# Fitting a nanobody to a bacterial Rieske domain

The site on this bacterial Rieske domain-containing protein posed a mixed chemical problem. Exposed proline, leucine and tryptophan side chains lay among charged residues and loop backbone, so a binder had to cover greasy surface without stranding polar groups away from water. All structures and binding changes here were computed, not measured.

Target sequence: MSDSAPRTRRAWPVAKVDEIPRGGRKVVEVAGRSVGVFNINGTFVAALNVCPHEGAPVCLGRVAGTTLPSSPGEFRWGREGEILTCPWHGWEFDLLTGRALADRRKRLRLYPVTVEDDTIFVTI

Starting nanobody: EVQLVESGGGLVQPGGSLRLSCAASGRTSGIDYMAWYRQAPGKGRELVAGILSGGTANYADSVKGRFTISRDNAKNTLYLQMNSLRPEDTAVYYCVAIDLSRGVVGLRDPSAYDYWGQGTLVTVSS

Backbone model:
């Protein structure tokens, strides 16, 4: 048993499930951090509200789809409700993985999410 | 509904400082993100800086290092400390807010903001 003050991650209650309908989000303060909690087609995702590009509040951005790879002269749209666009410089992030679409080396900081008794918890 | 009232504008010499304040009143419980916009003569409105209730702030590149945004949640008051002022900072400065309970749009789009103050004029001139 250590006498030092170990840092232990904790599950924090952030919302009830019905407060965040499909396609919705809620921005909350958790353990001193601004966190966006998103309902992506029934899956809850929690992300730090800091864009890895310029530090902007990324979780205030629009959630929509994006263009898909296509042949010349063809337009394809997909992944509706999965792509978060930073409201500062327009960087698109895959909410399910955190990775930026334009530069896979950049990613959102995602936190584990669990649901217990209709309460959403975020581990930080 | 929310009302926003700015104060602190005025005439200042280049290199000087001003501190703007914005008092928010009404139903402020749903207001999480507050910001300063400005509109220079003959130009469009631009976002200067914004801050979440938890203190996370963002700045336009043109003001980084010179301006500091802050807020006092207990007083529902937003501040902008403007240092090292330049003639190009001359503008009407507006306090603005987004009601996050309703959704989110781009921060540089003026139509994203639900509430606007009347504006306070800052003139930077010799």
């Amino acid at each position: 048993m250590s006498d030092s003050a170990p840092r232990t991650r904790r599950a924090w209650p952030v919302a009830k499930v019905d407060e965040i309908p499909r396609g919705g989000r809620k921005v909350v303060e958790v353990a001193g951090r601004s966190v966006g909690v998103f309902n992506i087609n029934g899956t809850f995702v929690a992300a730090l509200n800091v864009c890895p590009h310029e530090g902007a509040p990324v979780c205030l951005g629009r959630v929509a789809g994006t263009t898909l790879p296509s042949s010349p002269g063809e337009f394809r749209w997909g992944r509706e409700g999965e792509i978060l666009t930073c409201p500062w410089h327009g960087w698109e992030f895959d909410l399910l993985t955190g990775r930026a679409l334009a530069d896979r080396r950049k990613r959102l900081r995602l936190y584990p999410v669990t649901v217990e008794d209709d309460t959403i918890f975020v581990t930080i | 509904e929310v009302q926003l009232v700015e104060s602190g504008g005025g005439l200042v010499q280049p290199g000087g400082s001003l501190r703007l304040s914005c008092a928010a009143s009404g139903r402020t419980s749903g207001i999480d993100y507050m910001a300063w916009y400005r509109q220079a003569p003959g130009k469009g409105r631009e976002l200067v800086a914004g801050i979440l209730s938890g203190g996370t702030a963002n700045y336009a590149d043109s003001v980084k290092g010179r301006f500091t945004i802050s807020r006092d949640n207990a007083k529902n008051t937003l501040y902008l400390q403007m240092n090292s002022l330049r003639p190009e900072d001359t503008a009407v400065y507006y306090c603005v807010a987004i009601d996050l309970s309703r959704g989110v749009v781009g921060l540089r789009d003026p139509s994203a903001y639900d509430y606007w103050g009347q504006g306070t004029l800052v003139t930077v001139s010799s």

Numbering runs sequentially along each chain and follows no antibody scheme. At the start, binder Tyr33, Leu52 and Leu107 gathered around target Pro57, while framework residues Leu47 and Lys64 met target Trp88 and Glu54, respectively. Each trial modified the current lead, the best design up to that point.

## Trial 1: G54A and L107M

Binder Gly54 grazed target Glu29. Binder Leu107, in CDR3, rested against target Pro57, Pro87 and Trp88 and shared a backbone hydrogen bond with Pro87. Introduced into the starting design, the swaps produced a predicted loss in binding. The variant could not be placed reliably, so its contacts offered no explanation.

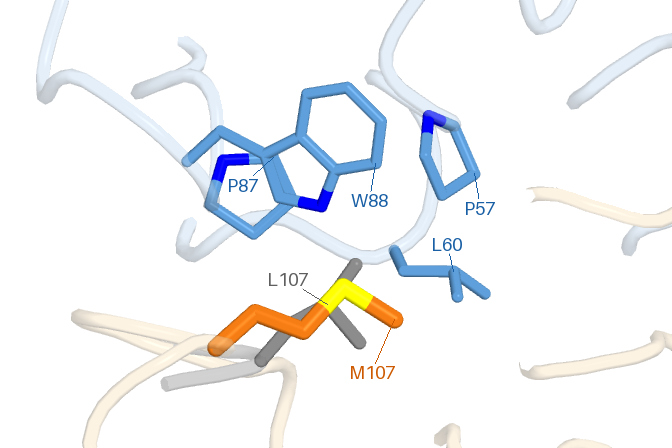
L107M beside target Pro57, Pro87 and Trp88, with the old side chain gray, the new one orange and target residues blue. Here and below, any dashes link polar atoms that lie close in one sampled model; some don't hold up in repeat predictions, and the text doesn't count them.

## Trial 2: Y59I and R108L

Binder Tyr59 brushed target Trp88, while binder Arg108 lay against that tryptophan and hydrogen-bonded to its backbone and to target His89. The computed binding outlook was negative. No dependable pose emerged, but leucine's side chain cannot donate hydrogen bonds, which may have contributed.

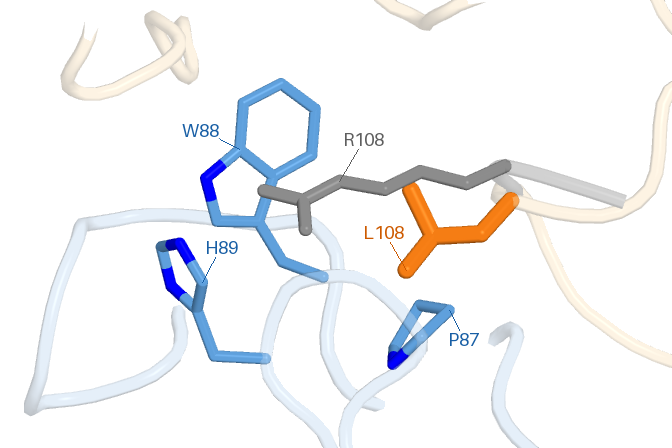
R108L near target Pro87, Trp88 and His89.

## Trial 3: T56G, V105G and R108G

Binder Thr56 had no steady partner, Val105 skimmed target Pro87, and Arg108 engaged target Trp88 and His89. Under these swaps, predicted affinity went down. The binding geometry was uncertain, though three glycines would remove side chains and probably loosen the loops.

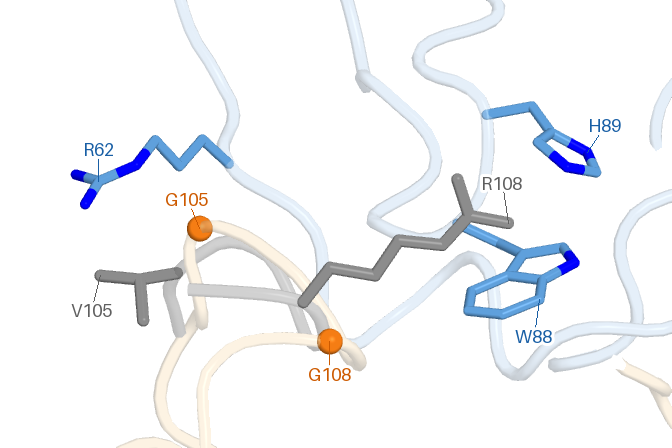
R108G and V105G with target Arg62, Trp88 and His89.

## Trial 4: N58Y, L100I and V104H

Binder Leu100 leaned on target Leu60. Binder Asn58 made only light contact with target Ala56, Pro57 and Trp88, as did binder Val104 with target Leu60, Gly61 and Arg62. Together the swaps weakened modelled binding. Without a trustworthy pose, the cause remained open.

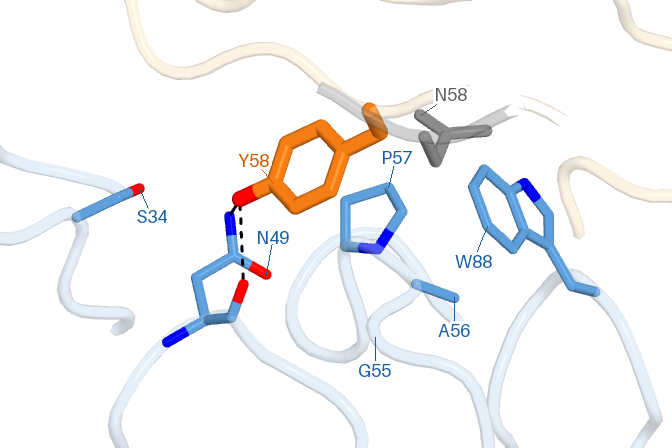
N58Y among target Ala56, Pro57 and Trp88.

## Trial 5: V104W and L107F

Aromatic rings replaced binder Val104, at the fringe of target Leu60, and binder Leu107, seated among target Pro57, Pro87 and Trp88. The binding prediction was unfavorable. The new contacts could not be established, although the rings may have been too bulky for this surface.

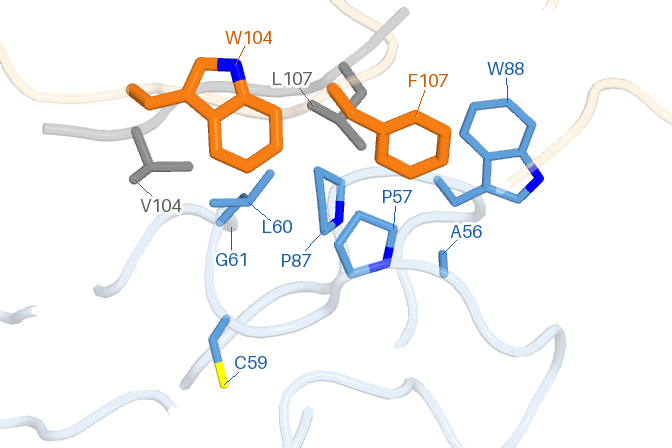
L107F and V104W, overlaid on the earlier design's pose, with target Pro57, Leu60, Pro87 and Trp88.

## Trial 6: Y33V, N58H and R108N

Binder Tyr33 covered target Pro57 and Leu60, Asn58 sat loosely by target Ala56, Pro57 and Trp88, and Arg108 hydrogen-bonded to target Trp88 and His89. Expected affinity fell, and no convincing pose was found. Shorter side chains at binder positions 33 and 108 plausibly lacked the necessary reach.

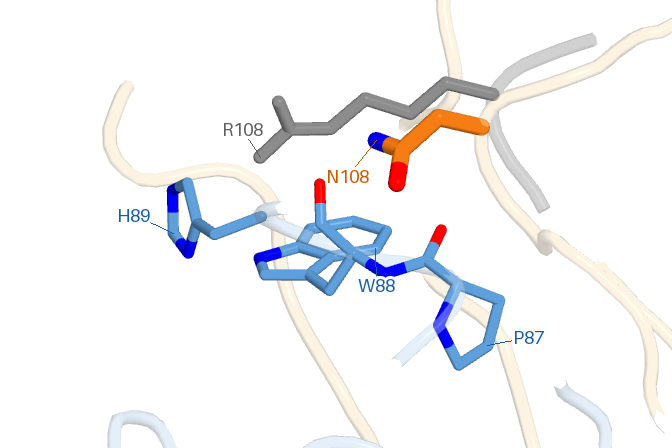
R108N, overlaid on the earlier design's pose, beside target Trp88 and His89.

## Trial 7: Y33I, G54K and V104L

Binder Tyr33 lay over target Pro57 and Leu60, whereas Gly54 only skirted target Glu29 and Val104 the stretch from target Leu60 to Arg62. These swaps brought a computed loss in binding and left the pose unresolved. Losing the tyrosine ring was one possible cause. The starting design remained the current lead.

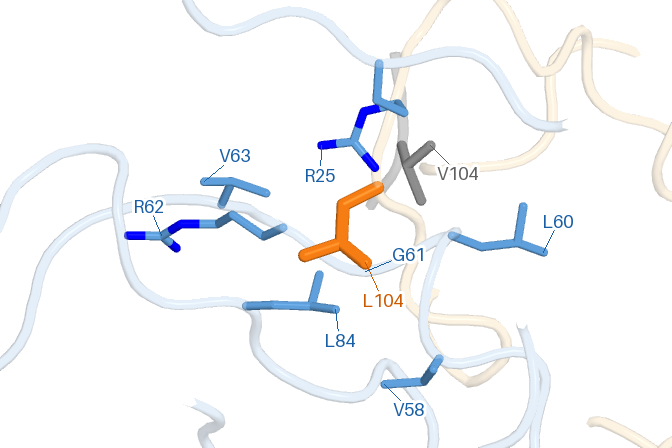
V104L, overlaid on the earlier design's pose, near target Leu60, Gly61 and Arg62.

## Trial 8: G103P, V105T and G106T

In the binder's CDR3, Gly103 had no lasting contact, while Val105 and Gly106 just reached target Pro87. The predicted binding outlook was strongly positive, and this variant became the current lead.

Binder Pro103 now pressed against target Arg25 and Arg62, Thr105 grazed target Arg62 and Pro87, and Thr106 hydrogen-bonded to the backbone of target Pro87. Binder Tyr33 lost its contact with target Leu60. Proline restricts backbone motion and can nestle against arginine's hydrocarbon stem, so the loop may have gained both order and contact area. No swap could be credited alone.

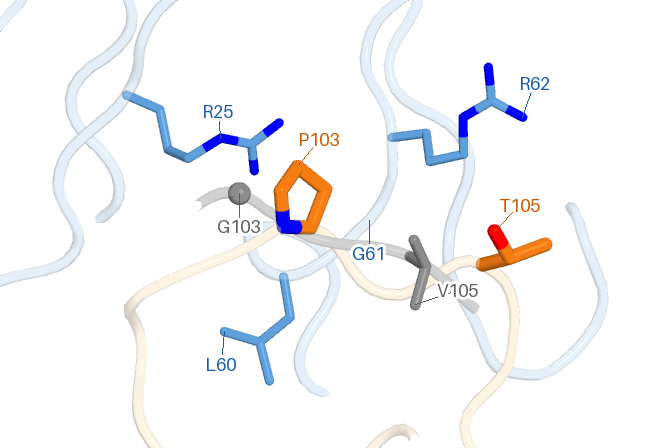
G103P and V105T with target Arg25, Leu60 and Arg62.

## Trial 9: T56F, I98V and T105G

In the new lead, binder Thr56 rested on target Val50 and Gly55, Ile98 met target Leu60, and Thr105 brushed target Arg62 and Pro87. Under these swaps, modelled affinity declined.

Binder Phe56 kept target Val50 but lost Gly55. Binder Val98 and Gly105 retained their partners, and Asn58 settled against target Trp88. Such modest shifts did not clearly explain the decline, though a poorly fitting ring or a looser CDR3 might have contributed.

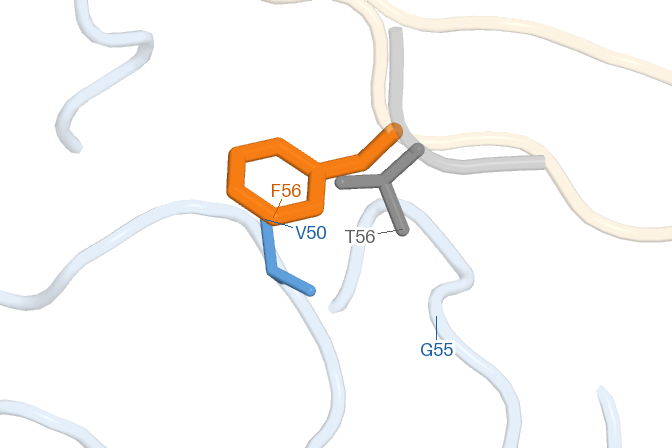
T56F beside target Val50 and Gly55.

## Trial 10: Y33V and I98V

Binder Tyr33 contacted target Pro57, and binder Ile98 contacted target Leu60. Shortening both produced a large predicted loss in binding, with no reliable pose. Val98 had still reached its partner in trial 9, so suspicion fell more on Y33V, although it was never tested alone. Aromatic faces pair well with proline rings, an interaction valine cannot reproduce.

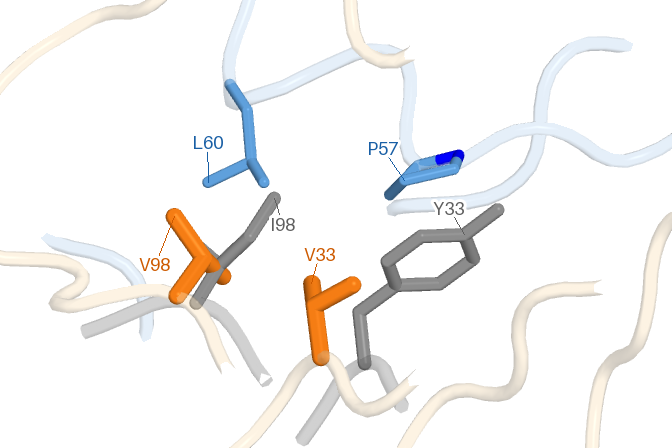
Y33V and I98V with target Pro57 and Leu60.

## Trial 11: T56S and L100Y

Binder Thr56 sat against target Val50 and Gly55, and binder Leu100 against target Val27 and Leu60. The computed outlook for binding was positive, and both swaps joined the current lead.

Binder Ser56 stayed on target Val50 and hydrogen-bonded to the backbone of target Gly55. Binder Tyr100 kept leucine's partners while also lying against target Arg25 and hydrogen-bonding to it. Elsewhere, binder Tyr33 regained target Leu60, and binder Thr106 lost its hydrogen bond. Both swaps added a polar interaction while preserving nonpolar contact, so either could have helped.

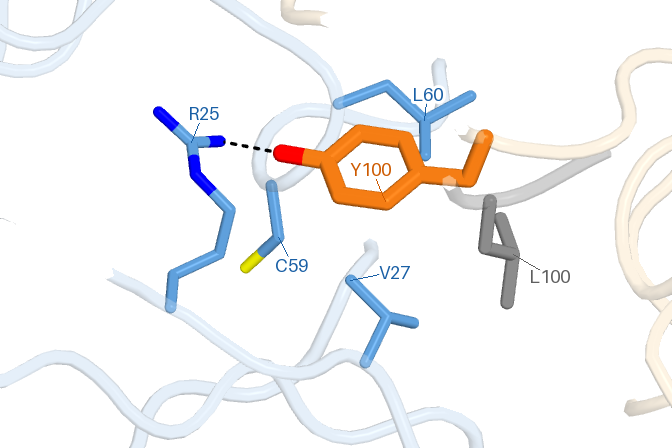
L100Y among target Arg25, Val27 and Leu60.

## Trial 12: S56G, Y100N and T105V

Binder Ser56 engaged target Val50 and Gly55, Tyr100 spanned target Arg25, Val27 and Leu60, and Thr105 skimmed target Arg62 and Pro87. With these swaps, predicted affinity dropped.

Binder Gly56 and Asn100 kept only faint contacts, and binder Val104 slipped off target Leu60. Binder Asp61 also approached target Glu54, bringing negative charges together. These costs apparently outweighed binder Val105's closer fit to target Arg62 and the restored hydrogen bonds from binder Thr106 and Arg108 to target Pro87 and His89, respectively.

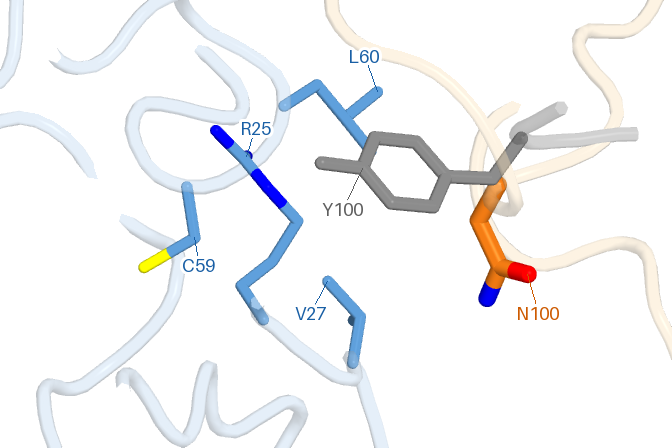
Y100N with target Arg25, Val27 and Leu60.

## Trial 13: T106W and L107V

Binder Thr106 lightly touched target Pro87, while Leu107 shared a backbone hydrogen bond with that proline and lay among target Pro57, Pro87 and Trp88. The pair produced a large loss in modelled binding, and no pose could be trusted. Valine may have underfilled leucine's space, or tryptophan may have crowded the loop.

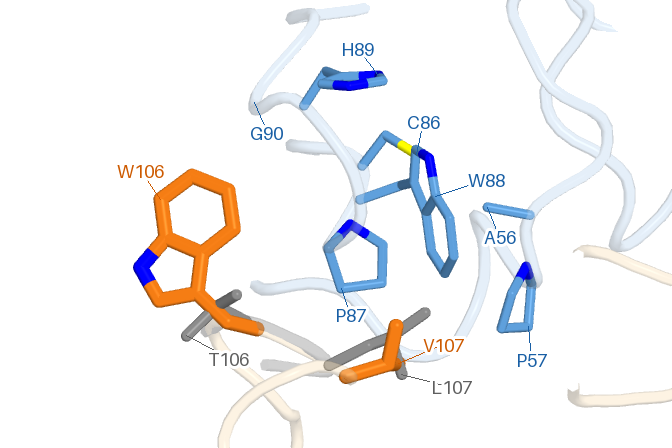
L107V and T106W near target Pro57, Pro87 and Trp88.

## Trial 14: L52G, T106V and R108K

Binder Leu52 leaned on target Asn49 and Pro57, Thr106 grazed target Pro87, and Arg108 lay along target Trp88, hydrogen-bonding to its backbone. The binding prediction was strongly negative, with the geometry unresolved. Glycine probably left a gap, and lysine kept arginine's charge without its flat hydrogen-bonding head, but the effects could not be separated.

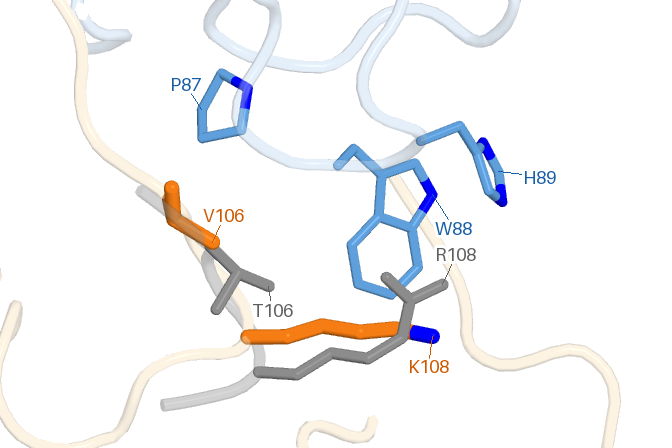
R108K and T106V, overlaid on the earlier design's pose, with target Pro87, Trp88 and His89.

## Trial 15: L52W and T105Q

Binder Leu52 fitted against target Asn49 and Pro57, while binder Thr105 sat at the edge of target Arg62 and Pro87. Under these swaps, expected affinity fell sharply, and the variant had no credible placement. Together with the glycine result, this suggested that position 52 suited a medium-sized side chain, though both trials included other swaps.

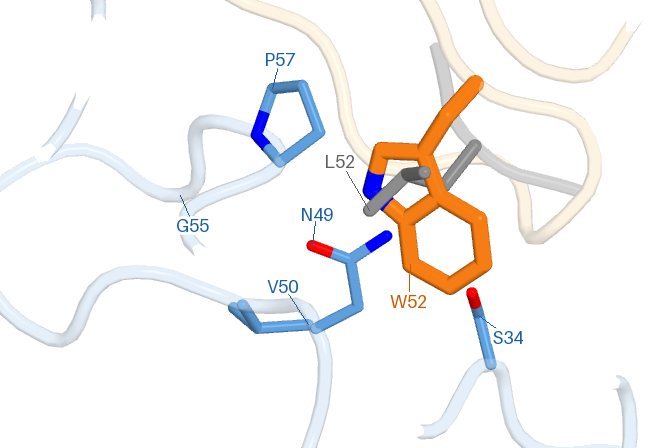
L52W among target Asn49, Val50 and Pro57.

## What this target wants from a binder

The best design came from trial 11 and carried T56S, L100Y, G103P, V105T and G106T. Its predicted binding was far better than the start's, with moderate confidence in the modelled interface.

Final sequence: EVQLVESGGGLVQPGGSLRLSCAASGRTSGIDYMAWYRQAPGKGRELVAGILSGGSANYADSVKGRFTISRDNAKNTLYLQMNSLRPEDTAVYYCVAIDYSRPVTTLRDPSAYDYWGQGTLVTVSS

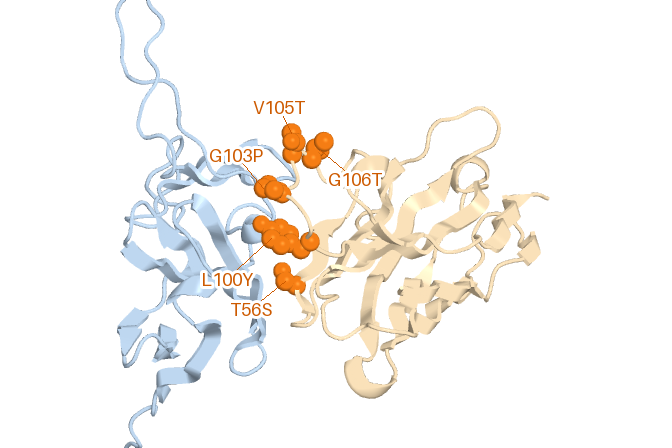
The whole final complex, with the target pale blue, the binder pale orange and side chains that differ from the start as orange spheres.

The predictions favored keeping a close nonpolar fit around target Pro57, Pro87 and Trp88, supplied by an aromatic ring at binder position 33 and leucines at 52 and 107. They also favored binder Arg108, which combined contact with target Trp88 and a hydrogen bond to its backbone. Binder Leu47 and the salt bridge from binder Lys64 to target Glu54 persisted but were never varied.

Around that core, the predictions favored a small hydroxyl side chain at binder position 56, tyrosine at 100 reaching toward target Arg25, and proline at 103 with threonines at 105 and 106. Binder Val104 helped seat this loop through a backbone hydrogen bond with target Leu60.

They disfavored variants that reshaped the core side chains, introduced loop glycines or brought a negative charge near target Glu54. Because every trial combined swaps, these preferences for individual positions remain inferences.